The target was sirohydrochlorin ferrochelatase from Clostridia.

Target sequence: MDGVLILAHGSRRHETDRILRSLTQKVKDKTGEELIYSAYLQFSQQNLEVGVEYLIEKGASKIKVIPMFLFDGIHVTQDIPQELNMIMTKHPGIEIKMGKPLGDDDRIADIIKDRIHSLD

Starting minibinder: NKFVGRAEEYARLTTKEAKLAFGLEVARNAGWEKIIAGLTEESLRNFFAILFKMRERGFIKTEAEAEEYAKNLAARLKRQQ

Modelled complex:
């Protein structure tokens, strides 16, 4: 069974939680993924390890982790890969792959354009 | 002793070079030469960083557990190279 984890950077604010849940549901509706969850890299007990282990408990053996970040950084190039290798070592038989961050995408530019125009 | 008791020493090291040299010494003393054979320098740095982190988090309690995790991790890193 396949699982998807949307990984946000994190925030101490409750509004971030509502936004992430809403966005996760929109992604579920667009992809048809049956098992999709979200987690935070920082500032939450619902962290990367907890999020991955939730998907394993629900029966996932192949997991895609999608960083909801705009840019590469030490988290994407070092911290997250190291954590995922640790989790896979702890859970033999689980395969985890990390997707590209959101980054350079025309759809992000369109969002920025809309926000610029909203100040008119 | 060979690996399990060495995590604090590893944690005190401040450079990548010192950590790699110490990790290689630990692996030699533990008899892990065949386990780590074929890993690149970058993979070895990751191997030791991950394995000692697992020790610090309490996932590794015995030398036998350390060796089993080392085998699994080394195999995975070789596939990723």
């Amino acid at each position: 069974m396949d699982g998807v984890l949307i990984l946000a950077h994190g925030s101490r604010r409750h509004e971030t939680d509502r936004i992430l849940r809403s966005l996760t549901q929109k992604v579920k509706d667009k992809t048809g993924e049956e098992l999709i969850y979200s987690a935070y890299l920082q500032f939450s007990q619902q962290n990367l390890e907890v999020g991955v282990e939730y998907l394993i408990e629900k029966g996932a053996s192949k997991i895609k982790v999608i960083p909801m970040f705009l840019f590469d950084g030490i988290h994407v190039t070092q911290d997250i890969p190291q954590e995922l290798n640790m989790i896979m070592t702890k859970h033999p038989g689980i395969e985890i792959k990390m997707g590209k961050p959101l980054g350079d995408d025309d759809r992000i530019a369109d969002i920025i354009k809309d926000r610029i125009h909203s100040l008119d | 002793n060979k690996f399990v008791g060495r995590a604090e020493e590893y944690a005190r090291l401040t450079t990548k070079e010192a950590k790699l040299a110490f990790g290689l010494e630990v692996a030699r003393n533990a008899g892990w030469e065949k386990i780590i054979a074929g890993l690149t320098e970058e993979s070895l740095r990751n191997f030791f960083a991950i394995l000692f982190k697992m020790r610090e988090r309490g996932f590794i309690k015995t030398e036998a557990e350390a060796e089993e995790y080392a085998k699994n991790l080394a195999a995975r890193l070789k596939r990723q190279q």

All structures and changes in binding described here were computed predictions, and none was checked by experiment.

## Step 1: R57→M and F59→S

Grafting R57→M and F59→S onto the starting binder was predicted to loosen its grip on the target. R57, in binder helix 4, had formed salt bridges with target E49 and E83 and rested on M86, while binder loop residue F59 had lain against target E49, M86 and K90. The variant could not be placed reliably, so lost charge and lost packing remained only plausible causes. The starting sequence stayed as the working design, the best so far.

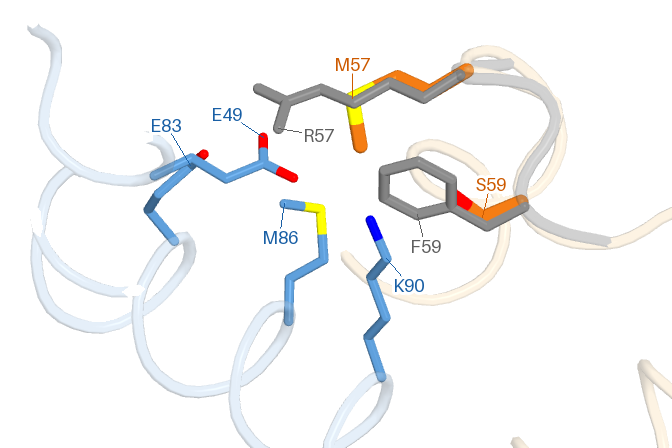
R57→M and F59→S are overlaid on the earlier pose, with old side chains in gray, new ones in orange, and target E49, E83, M86 and K90 in blue. Dashes in these pictures mark polar contacts in a single prediction; the discussion ignores those that don't recur across predictions.

## Step 2: R57→K and F59→Y

Modelling R57→K with F59→Y suggested far better binding. The lysine kept the salt bridge to target E49 and the packing on M86, but gave up E83. The tyrosine left target M86, stayed against E49 and K90, and added a hydrogen bond to E49, which a phenylalanine side chain cannot supply. That bond may have helped, although neither mutation was tested alone. Both entered the working design.

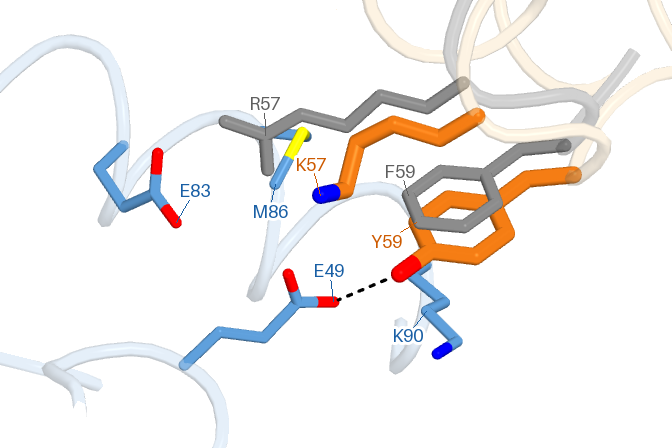
F59→Y and R57→K are shown with target E49, E83, M86 and K90.

## Step 3: K57→R, Y59→D and R76→I

Together, K57→R, Y59→D and R76→I made for a far better predicted binder. The restored arginine paired with target E83 in place of E49 and still rested on M86. The aspartate gave up the tyrosine's contacts with target E49 and formed a salt bridge with K90.

In binder helix 5, R76 had donated hydrogen bonds to target T89 and the backbone of M88. Isoleucine packed against both residues instead, and binder N72 gained a hydrogen bond to the backbone of target T89. Complementary charges and a compact nonpolar contact could both have contributed. All three mutations were carried forward.

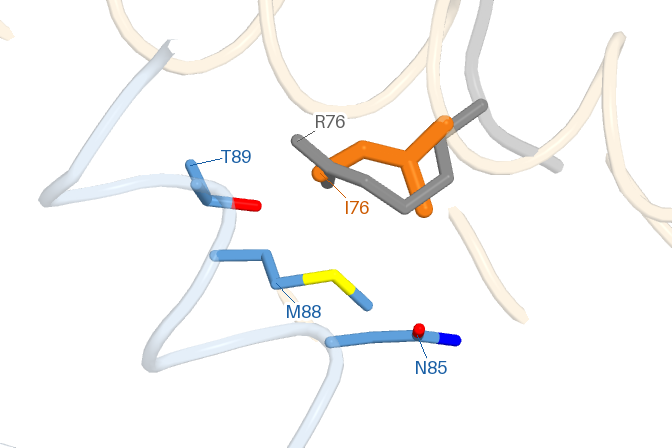
R76→I is shown with target N85, M88 and T89.

## Step 4: E25→K and R45→N

Given E25→K and R45→N, the variant was expected to bind about as well as the working design. Neither binder position, in helices 2 and 4 respectively, made a lasting contact with the target before or after, which probably explained the tolerance. Binder D59 came close to the similarly charged target E49 without evident net cost. The mutations were not retained.

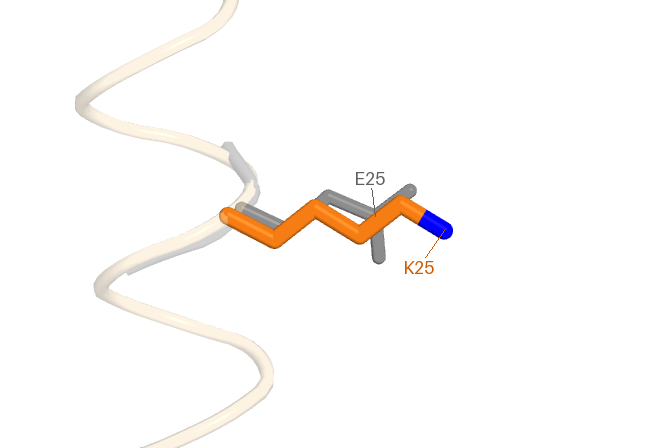
E25→K is shown with no target residue near enough to be drawn.

## Step 5: I50→K and L73→F

The pair I50→K and L73→F was computed to reduce affinity sharply and was set aside. I50, in binder helix 4, had packed against target Q82 and M86, whereas L73, in helix 5, had only grazed target N85 and T89. No dependable model of the complex emerged. Burying a charged lysine where a nonpolar side chain had sat may have been costly, but the larger ring at position 73 could also have been responsible.

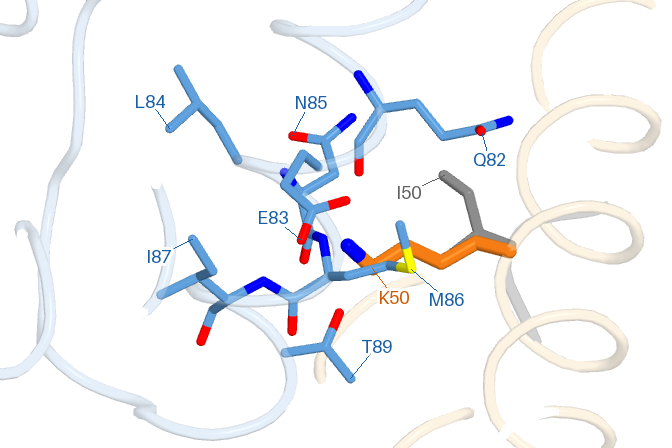
I50→K is overlaid on the earlier pose, near target residues including Q82, N85 and M86.

## Step 6: M54→L, N72→W and Q80→I

For the binder carrying M54→L, N72→W and Q80→I, predicted association was strongly disfavored relative to the working design, which was kept. M54, in binder helix 4, had spanned target M86, T89 and K90. In binder helix 5, N72 and Q80 had made hydrogen bonds to the target's T89 backbone and N85, respectively. The variant's placement was uncertain, but exchanging a flexible methionine for a branched leucine and removing two amides could have disturbed any of these contacts.

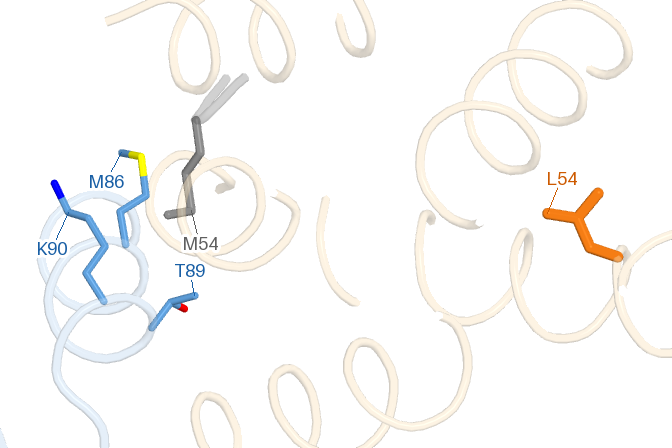
M54→L is superimposed on the earlier pose beside target M86, T89 and K90.

## Step 7: I50→T and Q80→K

Introducing I50→T and Q80→K greatly weakened the modelled hold on the target. The smaller, more polar threonine did not maintain the packing on target Q82 and M86, and the lysine lost the hydrogen bond to N85. Neither found a stable new partner, and the binder shifted, suggesting that one or both original residues had helped to position it. Neither mutation was kept.

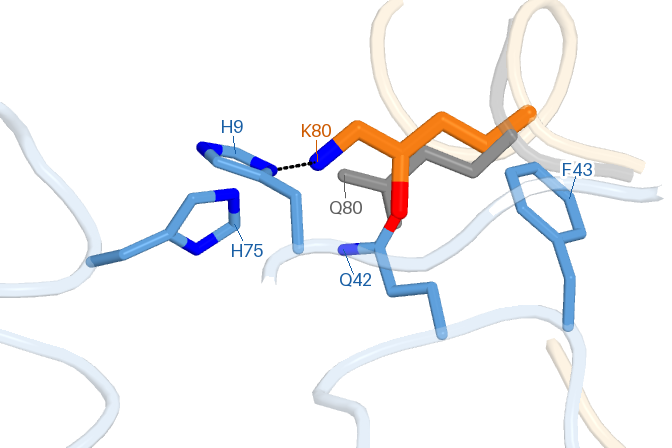
Q80→K is shown with the old binder laid onto the new pose, near target H9, Q42, F43 and H75.

## Step 8: I50→T and N72→L

Calculations on I50→T with N72→L pointed to far poorer binding, and the working design stood. Threonine offered less nonpolar surface to target Q82 and M86, and a leucine side chain could not reproduce the asparagine's hydrogen bond to the T89 backbone. These were chemical inferences only, since the variant had no well-defined position on the target.

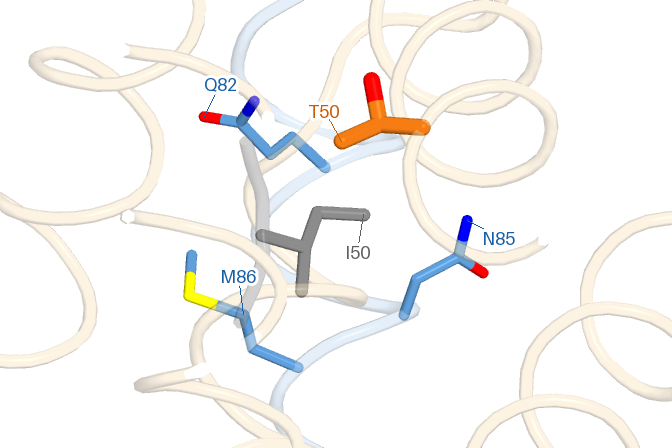
I50→T is overlaid on the earlier pose beside target Q82, N85 and M86.

## Step 9: A49→G, R57→Q and Y69→M

The combination of A49→G, R57→Q and Y69→M gave a far worse predicted binder and was dropped. Binder A49 lost its faint contact with target Q82 on becoming glycine, a residue that also tends to destabilize helices. The glutamine exchanged the arginine's contacts with target E83 and M86 for a hydrogen bond to Q82. Y69, in binder helix 5, had lain on target T89 and K90, whereas methionine met N85 and T89 and made a backbone hydrogen bond to N85. These new contacts belonged to a different binding arrangement and apparently did not offset the losses.

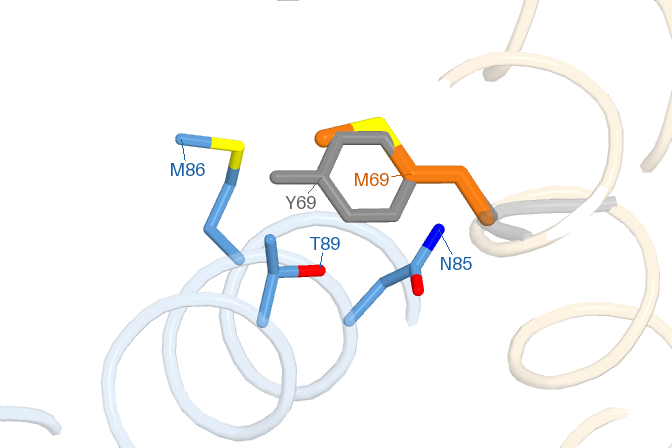
Y69→M is shown with the old binder laid onto the new pose, beside target N85, M86 and T89.

## Step 10: K53→R, R57→I and Y69→L

With K53→R, R57→I and Y69→L, the variant was expected to fall far short of the working design in binding, and it was not adopted. Binder K53 and R57, a turn apart in helix 4, had both rested on target M86. The new contacts could not be established. Position 53 kept its charge, but isoleucine could not pair with target E83, and leucine may have covered T89 and K90 less well than the tyrosine ring.

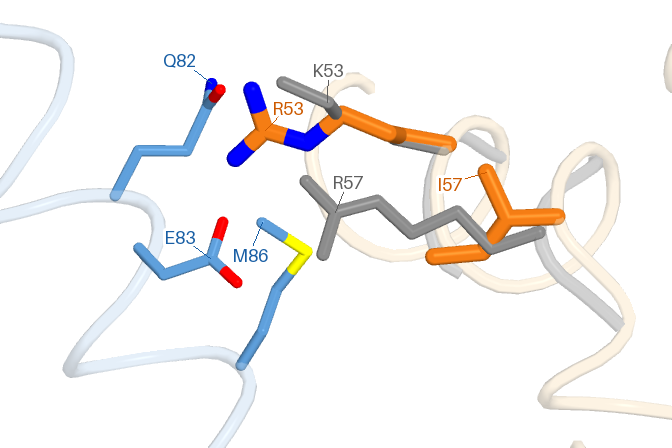
K53→R and R57→I are superimposed on the earlier pose with target Q82, E83 and M86.

## Step 11: R57→V and L73→N

R57→V with L73→N was predicted to be an affinity-reducing change. The short, neutral valine lost the salt bridge to target E83 and only brushed M86. The asparagine just reached target T89, where leucine had lightly touched both N85 and T89. The greater loss of contact at binder position 57 made it the likelier cause, though the two effects were not separated. The working design was unchanged.

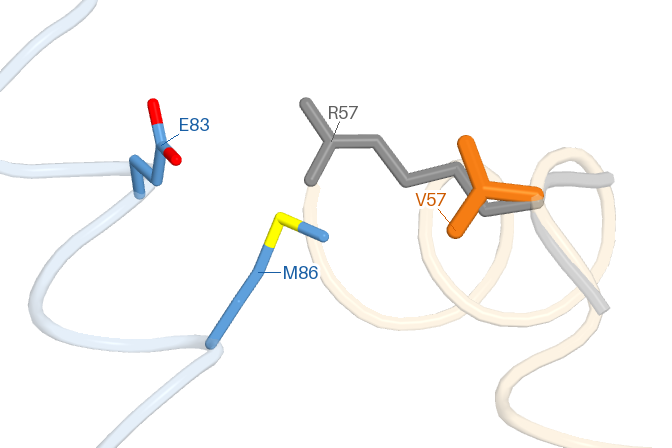
R57→V is shown with target E83 and M86.

## Step 12: D59→Q, Y69→D and L73→H

For the variant bearing D59→Q, Y69→D and L73→H, computed association was much less favorable, and the mutations were discarded. Glutamine removed the charge that had paired with target K90, aspartate replaced the ring that had covered T89 and K90, and histidine brought polarity to a marginal contact with N85 and T89. Without a trustworthy structure, the contacts could not explain the result further.

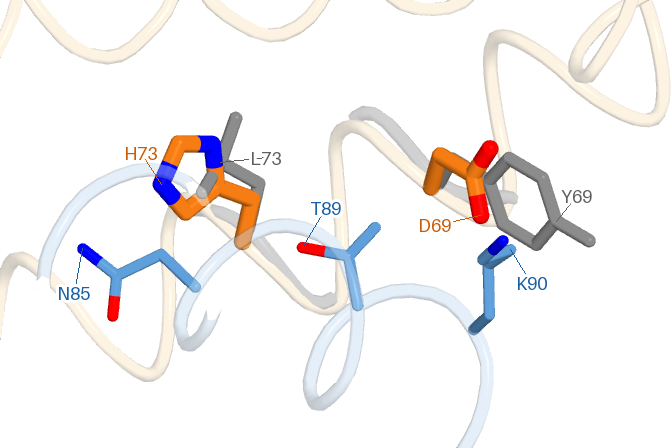
Y69→D and L73→H are overlaid on the earlier pose with target N85, T89 and K90.

## Step 13: L77→V and Q80→L

Adding L77→V and Q80→L to the working design greatly loosened its predicted grip. In binder helix 5, valine lost the slight contact that L77 had made with target N85. Leucine at position 80 could not keep the hydrogen bond to that same residue and lay against target M98, with the binder docked differently. The polar contact may therefore have helped to specify the original orientation. Neither mutation was carried forward.

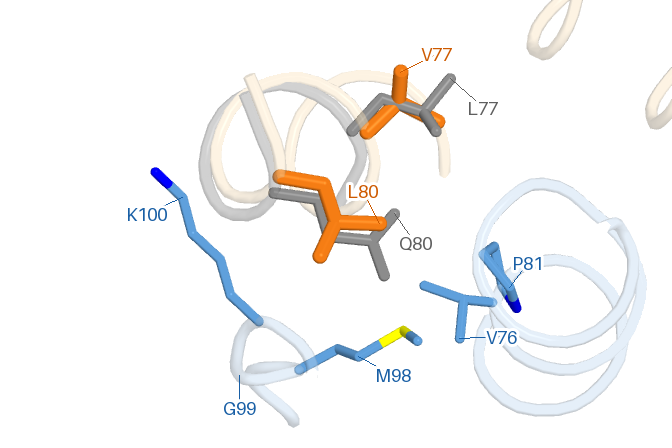
Q80→L and L77→V are shown with the old binder laid onto the new pose, near target V76, P81, M98, G99 and K100.

## Step 14: D59→T and L73→F

Modelling D59→T and L73→F indicated much poorer binding, so the pair was rejected. Threonine still touched target K90 but formed no salt bridge. Phenylalanine packed more fully than leucine on target N85 and T89, and binder I50 and N72 gained contacts with target N85 and P92, respectively. However, binder M54 parted from target K90, and binder Q80 lost its hydrogen bond to target N85. The added packing seemed not to compensate for the interactions lost.

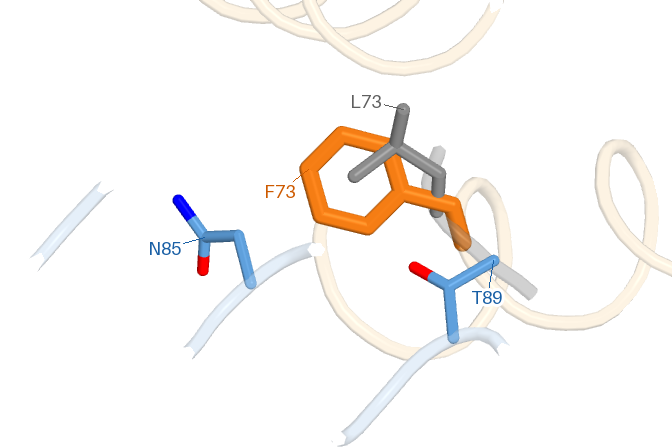
L73→F is shown with target N85 and T89.

## Step 15: N72→T and I76→E

N72→T and I76→E made for a much worse binder in the predictions and were not retained. Threonine stayed against target T89 but lost the hydrogen bond to its backbone, while glutamate kept the isoleucine's contact with M88 but not with T89. Both mutations thus reduced contact with the same target residue, and placing a charge against a nonpolar methionine may have added to the cost.

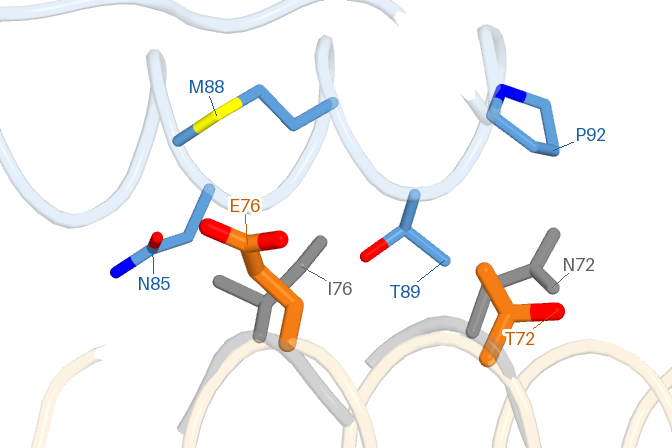
N72→T and I76→E are shown with target N85, M88, T89 and P92.

## Step 16: D59→P and L77→R

Given D59→P and L77→R, binding was expected to fall well below that of the working design, which again stood. Proline could not form the salt bridge to target K90 and might have constrained the binder's loop. Arginine put a long, charged side chain where leucine had scarcely reached target N85. The complex was too uncertain to support one explanation over the other.

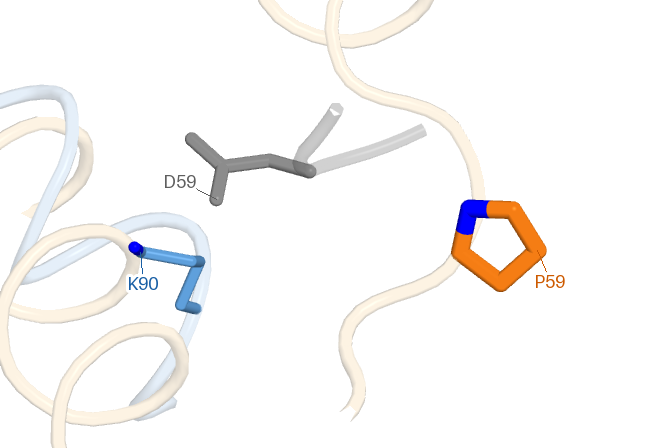
D59→P is superimposed on the earlier pose beside target K90.

## Step 17: I50→N, Y69→L and N72→S

I50→N, Y69→L and N72→S together caused a large drop in computed affinity and were not adopted. The asparagine kept contact with target M86 but lost Q82, and the leucine kept T89 but lost K90. Serine preserved both the packing on target T89 and the hydrogen bond to its backbone, so reduced packing at binder positions 50 and 69 was the more plausible explanation.

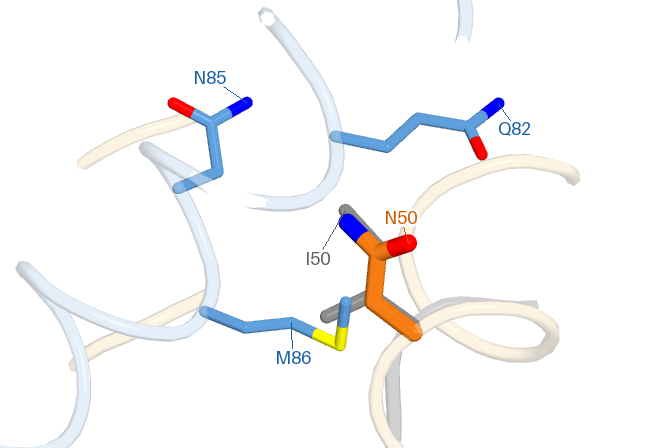
I50→N is shown with target Q82, N85 and M86.

## The resulting design

The best design overall came from step 3. It differed from the start only by F59→D and R76→I, had a confidently modelled interface, and was predicted to bind far better.

Final sequence: NKFVGRAEEYARLTTKEAKLAFGLEVARNAGWEKIIAGLTEESLRNFFAILFKMRERGDIKTEAEAEEYAKNLAAILKRQQ

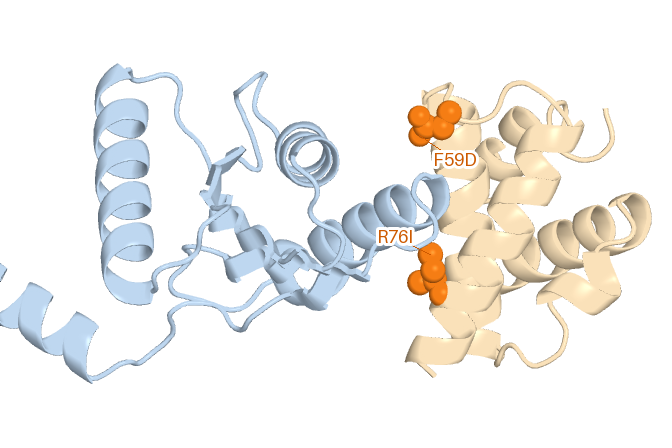
The final complex is shown with the target in pale blue, the binder in pale orange, and side chains that differ from the start as orange spheres.

The predictions favored a binder whose helices 4 and 5 covered the target's helical surface from Q82 to K90. Nonpolar or aromatic side chains at binder I50, M54, Y69 and I76 supplied most of the packing around target M86, M88, T89 and K90, assisted by binder K53. Around them, the favored design placed a positive charge at position 57 opposite target E83, a negative charge at 59 opposite target K90, and hydrogen-bonding side chains at 72 and 80 for the target's T89 backbone and N85.

Because the mutations always came in groups, the preference at each position remained an inference. With that limit, the predictions argued against removing the charge at binder position 57, placing polar residues at 50 or an acidic one at 76, replacing the ring at 69, or giving up the hydrogen bonds at 72 and 80. They also disfavored every variant that replaced D59 once it was in place, even one that gained packing elsewhere.